# An antibody Fv against a HigA family antitoxin

The binder covered a mostly helical surface near the N-terminus of the HigA family addiction module antitoxin from Ruminococcus flavefaciens, where aromatic and aliphatic side chains lay among acidic ones. All structures here were predicted, and each edit's effect was judged from the modelled interface, not measured.

Target: MNEHIQFHPGYYLQEIIVDMNITVEEFSEITKINKEEINSILDGKIPVNADISKKLSDALCLSEELWLNLQKHYDEFVHNER

Starting Fv: VH: QVQLVQSGAEVKKPGSSVKVSCKASGGNILSYLISWVRQAPGQGLEWMGWIMGALGRTNYAQKFQGRVIITADESSNTAYMELNSLKSEDTAVYYCAKLPDEKTSSGRPIPTRALGIWGQGTMVTVSS VL: DIVLTQTPLSLPVSLGDQASISCRSSQSLLHSDGNTYLHWYLQKPGQSPKLLIYKVSNRASGVPDRFSGSGSGTDFTLKISRVEAEDLGVYFCSQSVQGYQPTFGAGTKLELK

Folding the sequences together gives this model.
Amino acid sequence: MNEHIQFHPGYYLQEIIVDMNITVEEFSEITKINKEEINSILDGKIPVNADISKKLSDALCLSEELWLNLQKHYDEFVHNER
Amino acid sequence: QVQLVQSGAEVKKPGSSVKVSCKASGGNILSYLISWVRQAPGQGLEWMGWIMGALGRTNYAQKFQGRVIITADESSNTAYMELNSLKSEDTAVYYCAKLPDEKTSSGRPIPTRALGIWGQGTMVTVSS
Amino acid sequence: DIVLTQTPLSLPVSLGDQASISCRSSQSLLHSDGNTYLHWYLQKPGQSPKLLIYKVSNRASGVPDRFSGSGSGTDFTLKISRVEAEDLGVYFCSQSVQGYQPTFGAGTKLELK
């Protein structure tokens, strides 16, 4: 098994929200992503898709490619564990 | 279990720089928020900054802004802290640290905001 | 910056004693998310700090149940029900209510009488 664990993008999103020191409600307003979707991403229940990655990149000045690559690496990690 | 293994002790002259390494064992350094904390002899702990390597993000304590550079390298699985323009007051043990590995039953990290895993420390002595 | 004041700075004990260490914060450590971000670390001589308690009262993995934390707002306490030799060292409280930018108390040295 690969020693290099890959986290769901929600892990990194949590780190950003903590760094910004804001609530999920405030983050929802900033990103234009509804609160339920944000919580689902944070819980690792849904992927970051193209629509979400664009909203995140527009709000956070990070690339869409960054978020999509994080999701791709997580999906590959989970697939290889099974 | 993830371990953080740091480089060895260094003796430096005032005005020089030091670069301390922090190698992850049993995990991926880019996946972690790696914090740097120092402790001067006989004194308490002082946060210097952190890196989120996978996101290319850093944050530095105001006291060290302009003097500290924190980086991470995927190929060596190592984070680095460079402190420039050293003064005698920079004599300290320098630690890297990360969030605990503890997870909920669903496998998500517990959001502690605490430093659960620490490197062994690197003594940096600045003297003329 | 949020200042953490620990008392006492030195706590002499006999093995088997109860010990109690106080940490007072210059401002509330209650975050708008409902969590209180106050943590306790133990640093034994020549070692790095070890996390004991996170978020006031939660023991980190592998920490014996003789350690307990309590408190709210600005006043916090770490208790050791029966001090053992392995418990000697310096205890630090720490806060992270403003994210991953912690501050630390000056420490309380738990030492034998």

Numbering runs sequentially along each chain, without an antibody scheme. Binder residues are marked heavy or light, and all others are the target's.

## The heavy loops from the N-terminus to Asp43

Round 1 changed heavy Gly27 to Ser, heavy Ser31 to Ala and heavy Arg108 to Glu. The glycine had grazed Glu3, the serine had rested on Phe7, and the arginine had held Asp43 through packing, a salt bridge and a hydrogen bond to its backbone. The variant was a poorer predicted binder than the start and could not be placed reliably. Repulsion between the glutamate and Asp43 may have contributed.

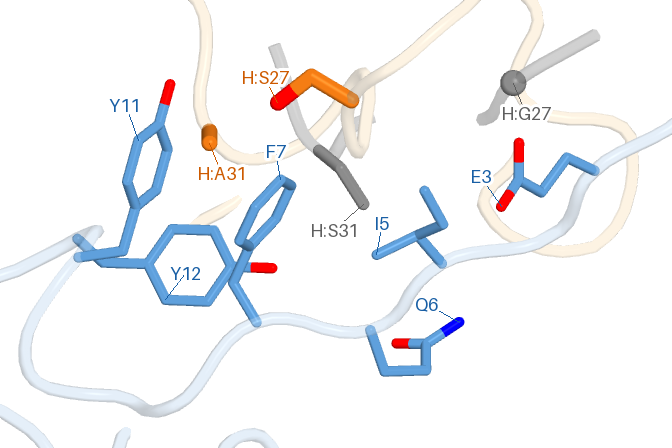
Heavy Ser31 to Ala and heavy Gly27 to Ser near Glu3, Phe7 and Tyr12, with old side chains gray, new ones orange and target residues blue. Dashes in these pictures mark polar contacts in a single prediction; only those that persist from model to model count as bonds in the text.

Round 2 combined heavy Gly26 to Ser, heavy Pro109 to Tyr and light Gln101 to Val. The proline had lain against Tyr11, while the glycine and glutamine had brushed Glu3 and Asp19, respectively. A poorer predicted binder resulted, with no dependable pose to explain why.

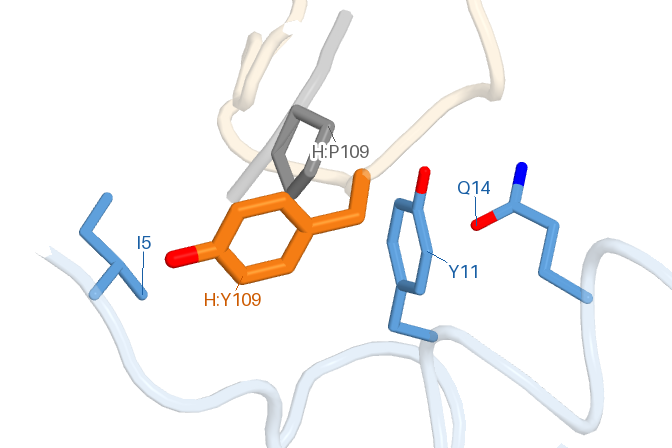
Heavy Pro109 to Tyr beside Ile5, Tyr11 and Gln14.

Round 3 made a single edit at the partner of Asp43, heavy Arg108 to Lys. This was a poorer predicted binder, of uncertain placement. Since lysine kept the charge, the site probably favored arginine's longer reach and its ability to donate hydrogen bonds across a broad, flat group.

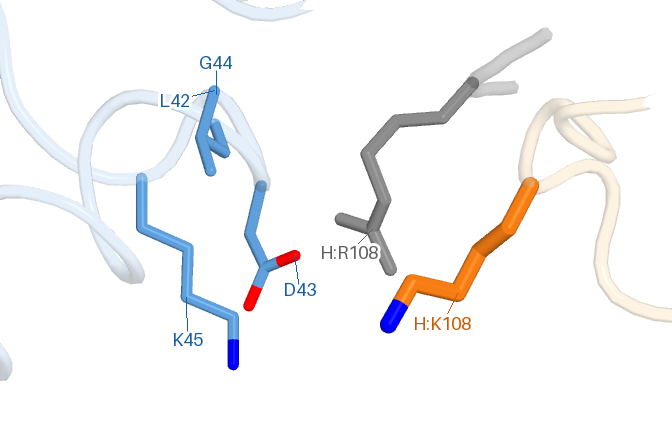
Heavy Arg108 to Lys, overlaid on the earlier pose near Leu42 and Asp43.

## Around Glu15, Asp19 and Asn21

In round 4, heavy Met52 went to Ile, heavy Leu99 to Gly and light Tyr100 to Phe. The methionine had leaned on Glu15 and the tyrosine on Glu15 and Val18, while the leucine had skimmed Tyr11 and Glu15. Together the edits made a poorer predicted binder. No clear pose emerged, so disturbed packing around Glu15 remained a conjecture.

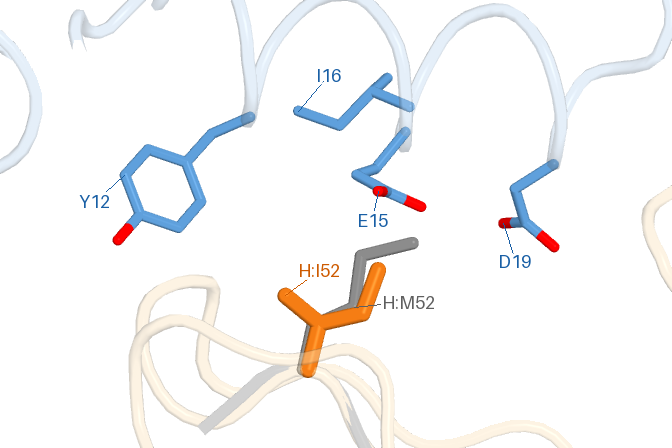
Heavy Met52 to Ile, overlaid on the earlier pose near Glu15, Ile16 and Asp19.

Round 5 took heavy Asn28 to Thr, heavy Met52 to Arg and light Val97 to Gln. The old residues had touched His4, Glu15 and, faintly, Asn21. The design was a poorer predicted binder and had no settled pose. Adding a positive charge near the acidic helix was apparently not enough in this combination.

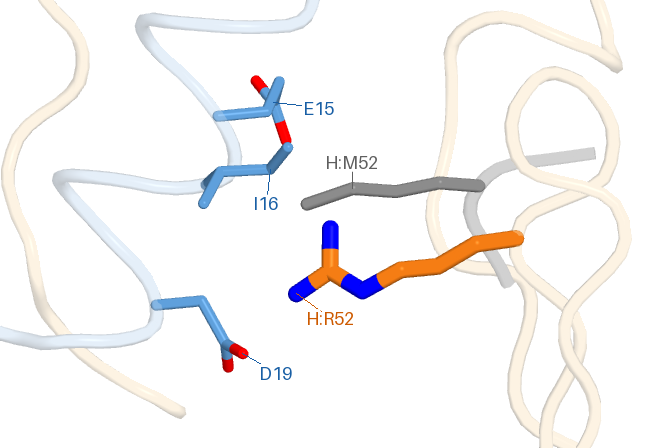
Heavy Met52 to Arg beside Glu15, Ile16 and Asp19.

Round 6 changed only light Val97 to Ile, where the valine had just reached Asn21. It was a far better predicted binder and replaced the start as the incumbent. The isoleucine's backbone hydrogen-bonded to Asn21, and heavy Arg113 gained a hydrogen bond there too, although heavy Arg108 lost its bond to the Asp43 backbone. The extra carbon could not form such bonds itself, so it probably helped by adjusting how the loops sat.

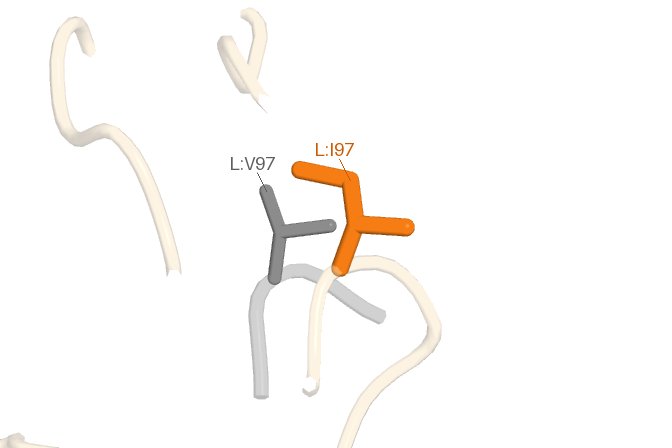
Light Val97 to Ile, with no target residue near enough to be drawn.

## The arginines and the packing along the helix

Round 7 brought heavy Met52 to Phe, heavy Arg57 to Gly and heavy Arg108 to Pro. In the incumbent, the methionine had met Glu15 and heavy Arg57 had formed a salt bridge with Asp19. Heavy Arg108 had paired with Asp43, touched Leu42 and hydrogen-bonded to Gln14. The outcome was a much poorer predicted binder without a trustworthy pose, plausibly because both salt bridges were removed.

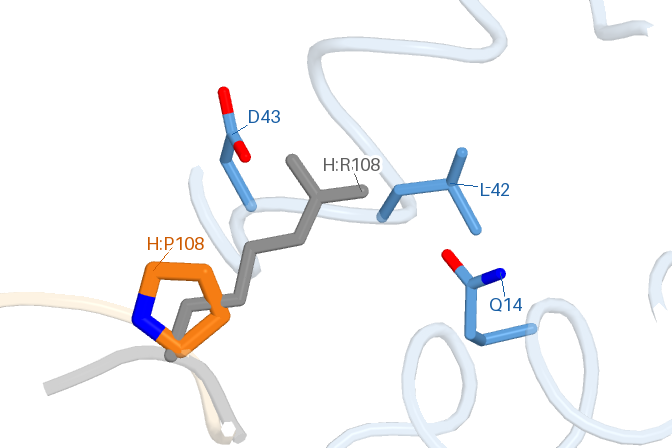
Heavy Arg108 to Pro, overlaid on the earlier pose near Gln14, Leu42 and Asp43.

Round 8 changed heavy Leu55 to Ile, heavy Arg113 to Val and light Tyr100 to Asn. The leucine had nestled against Tyr12 and Ile16. The other two had shared Val18, the arginine also bonding to Asn21 and the tyrosine covering Glu15. This gave a far poorer predicted binder. Its placement was unresolved, but the two shortened side chains may have left Val18 exposed.

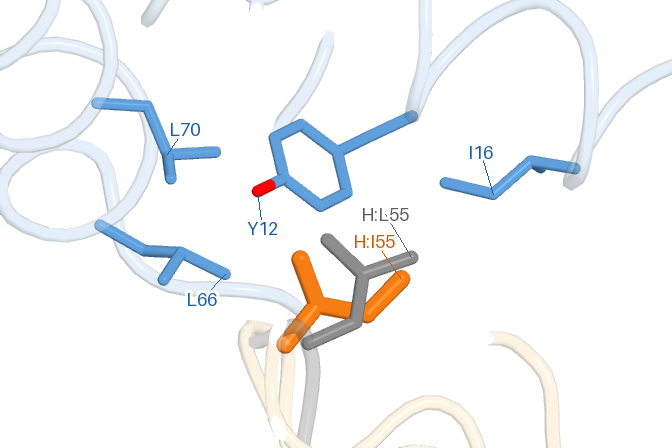
Heavy Leu55 to Ile among Tyr12, Ile16, Leu66 and Leu70.

The edits of round 9 were heavy Trp50 to Asn, heavy Arg108 to Ser and light Tyr100 to Phe. The tryptophan had lain against Asp19, the arginine had engaged Gln14, Leu42 and Asp43, and the tyrosine had covered Glu15 and Val18. The variant proved a much poorer predicted binder and lacked a reliable pose. Asparagine and serine were probably too short to preserve the old contacts.

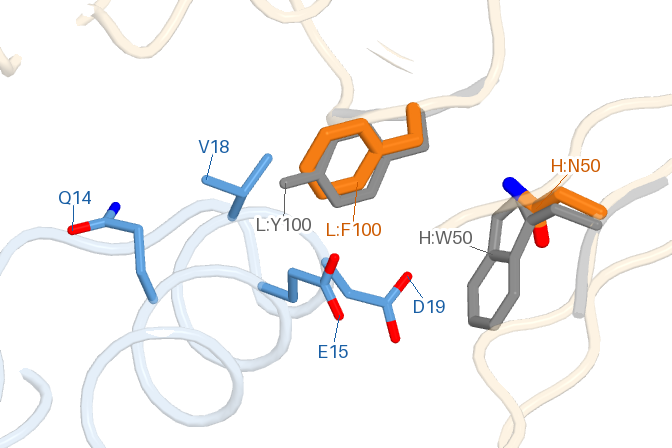
Light Tyr100 to Phe and heavy Trp50 to Asn, overlaid on the earlier pose near Glu15, Val18 and Asp19.

## From Phe7 to Val18

Round 10 changed heavy Ser31 to Asp, heavy Tyr32 to Asp and light Tyr100 to Arg. Both heavy residues had contacted Phe7, the serine also hydrogen-bonding to Tyr12, and the light tyrosine had covered Glu15 and Val18. The result was a poorer predicted binder, in a shifted pose.

Heavy Asp31 touched Gln6 and His73, hydrogen-bonding to His73 and, through backbone, to Tyr12. Heavy Asp32 only grazed Tyr12, and light Arg100 found no lasting partner. Contacts appeared at His4 and Leu70, but heavy Trp50 left Asp19, and heavy Ala54 and heavy Leu55 left Tyr12. The new contacts seemingly did not repay the lost packing.

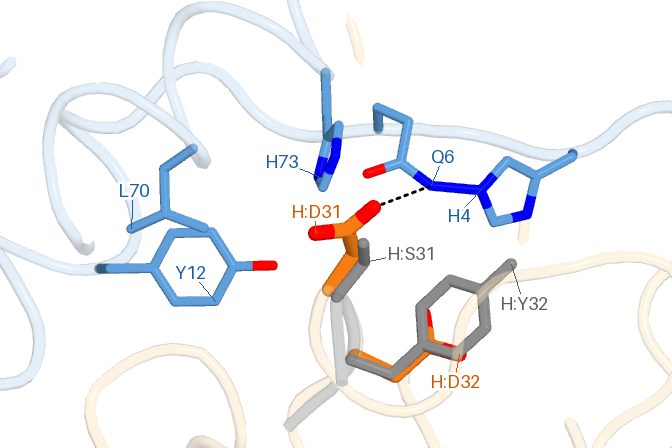
Heavy Ser31 to Asp and heavy Tyr32 to Asp near Gln6, Tyr12 and His73, with the old binder overlaid on the new pose.

Round 11 joined heavy Arg57 to Ile, heavy Pro109 to Asp and heavy Arg113 to His. The first had paired with Asp19, the second had touched Tyr11, and the third had met Val18 and Asn21. A far poorer predicted binder followed, with no convincing pose. Removing two positive charges and adding a negative one likely suited this acidic surface badly.

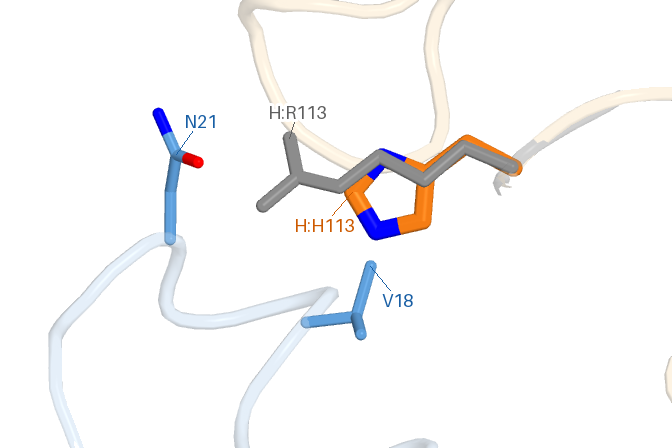
Heavy Arg113 to His, overlaid on the earlier pose near Val18 and Asn21.

In round 12, heavy Asn28 went to Tyr, heavy Arg113 to Tyr and light Tyr100 to Leu. The asparagine had scarcely reached Gln6, whereas the other two had flanked Val18 and contacted Asn21 and Glu15, respectively. This was a much poorer predicted binder. It could not be positioned with confidence, though disruption around Val18 was a reasonable suspicion.

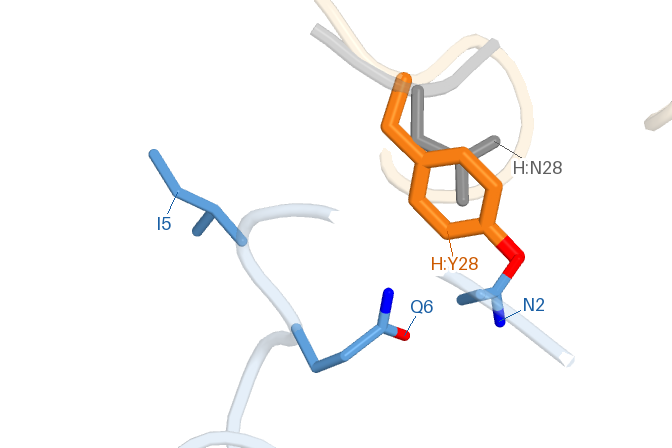
Heavy Asn28 to Tyr, overlaid on the earlier pose near Asn2, Ile5 and Gln6.

Round 13 took heavy Ser31 to Thr, heavy Arg108 to Tyr and light Tyr100 to Arg. The serine had met Phe7 and Tyr12, the arginine Gln14, Leu42 and Asp43, and the tyrosine Glu15 and Val18. The edits produced a far poorer predicted binder of doubtful placement. Losing the Asp43 salt bridge was one possible cause.

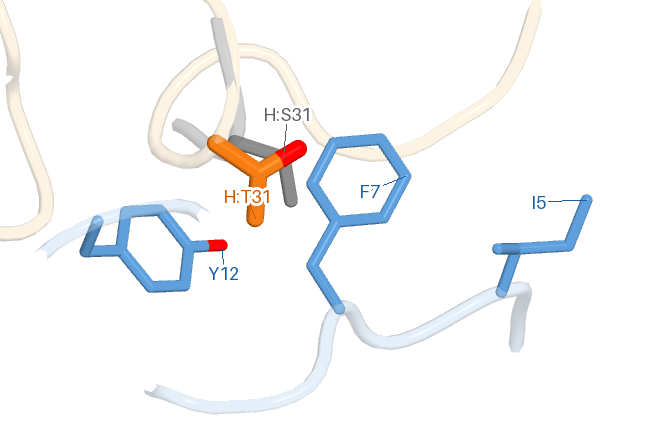
Heavy Ser31 to Thr, overlaid on the earlier pose near Ile5, Phe7 and Tyr12.

## CDR-H3, CDR-H2 and the helix face

Round 14 changed heavy Leu99 to Asn, heavy Pro109 to Leu and heavy Ile110 to Thr. The leucine had brushed Glu15, the proline had rested on Tyr11, and the isoleucine had made no consistent contact. The variant was a better predicted binder and became the incumbent.

Heavy Leu109 now lay against Phe7, heavy Thr110 skimmed Tyr11 and Gln14, and heavy Asn99 had no stable target partner. Tyr11 gained packing from heavy Asp101 and heavy Pro111, plus a hydrogen bond from the aspartate, while heavy Arg113 lost its bond to Asn21. The loop probably resettled to fit both aromatic rings, but no single edit could be credited.

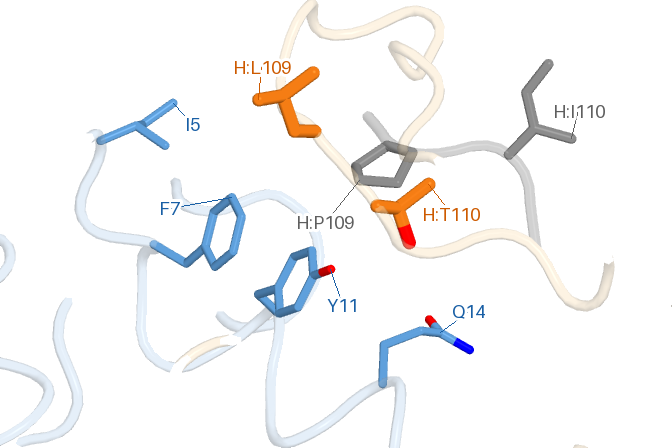
Heavy Pro109 to Leu and heavy Ile110 to Thr beside Phe7, Tyr11 and Gln14.

Round 15 combined heavy Arg57 to Glu, heavy Arg113 to Tyr and light Tyr100 to Phe. The first had paired with Asp19, the second had touched Val18, and the third had covered Glu15 and Val18. The design was a much poorer predicted binder, with no secure pose. An acid facing Asp19 may have turned attraction into repulsion.

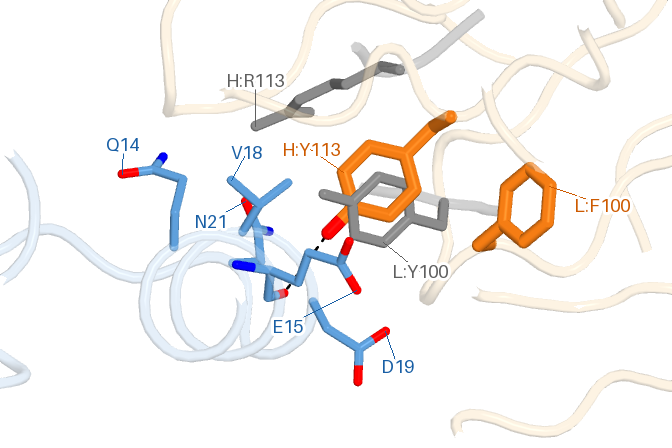
Light Tyr100 to Phe and heavy Arg113 to Tyr near Glu15, Val18 and Asn21.

Round 16 changed heavy Gly27 to Tyr, heavy Leu55 to Phe and heavy Pro111 to Phe. The glycine had grazed His4, the leucine had contacted Tyr12 and Ile16, and the proline had sat on Tyr11 and Glu15. They yielded a far poorer predicted binder.

Heavy Tyr27 reached Ile5 and Phe7, heavy Phe55 added Leu62, Leu66 and Trp67, and heavy Phe111 moved onto Gln14, Ile17, Val18 and Leu42. Further contacts formed at Tyr12, Glu15 and Asp19, but heavy Asp101 lost its hold on Tyr11. Releasing Tyr11 may have outweighed the wider packing, though the contacts did not clearly explain so large a drop.

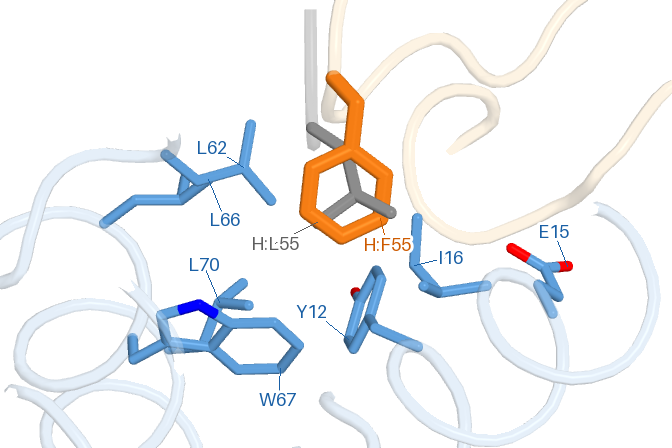
Heavy Leu55 to Phe among Tyr12, Ile16, Leu62, Leu66 and Trp67.

## The whole interface

The best design came from round 14 and carried light Val97 to Ile, heavy Leu99 to Asn, heavy Pro109 to Leu and heavy Ile110 to Thr. It was a far better predicted binder than the start, with an interface modelled at moderate confidence.

Final Fv: VH: QVQLVQSGAEVKKPGSSVKVSCKASGGNILSYLISWVRQAPGQGLEWMGWIMGALGRTNYAQKFQGRVIITADESSNTAYMELNSLKSEDTAVYYCAKNPDEKTSSGRLTPTRALGIWGQGTMVTVSS VL: DIVLTQTPLSLPVSLGDQASISCRSSQSLLHSDGNTYLHWYLQKPGQSPKLLIYKVSNRASGVPDRFSGSGSGTDFTLKISRVEAEDLGVYFCSQSIQGYQPTFGAGTKLELK

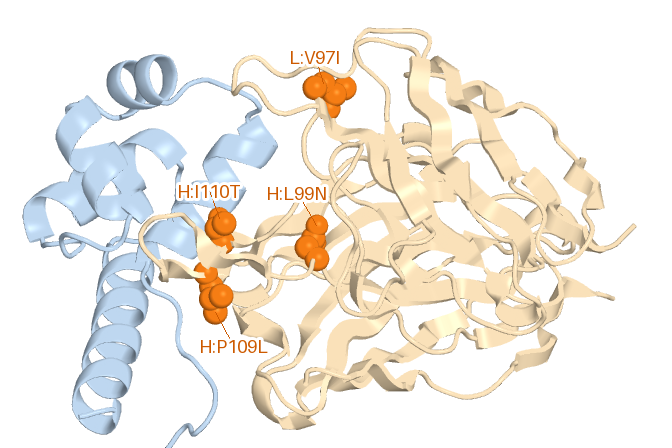
The final complex, with the target pale blue, the binder pale orange and side chains that differ from the start as orange spheres.

The predictions favored arginines at heavy 57 and heavy 108, opposite Asp19 and Asp43, and isoleucine at light 97, with light His31 bonding to Asn21. They also favored close packing around the target's aromatics: heavy Ser31, heavy Tyr32 and heavy Leu109 on Phe7, heavy Asp101 and heavy Pro111 on Tyr11, and heavy Ala54 and heavy Leu55 on Tyr12. Large side chains covered Glu15, Val18 and Asp19, namely heavy Trp50, heavy Met52, heavy Arg113 and light Tyr100.

Only the preferences at heavy 108 and light 97 were isolated; the rest came from modelled contacts and combined edits. On that evidence, the predictions argued against replacing the interface arginines (even with lysine at heavy 108), facing the target's acids with more acids, giving up light Tyr100, or adding several bulky rings merely to touch more surface.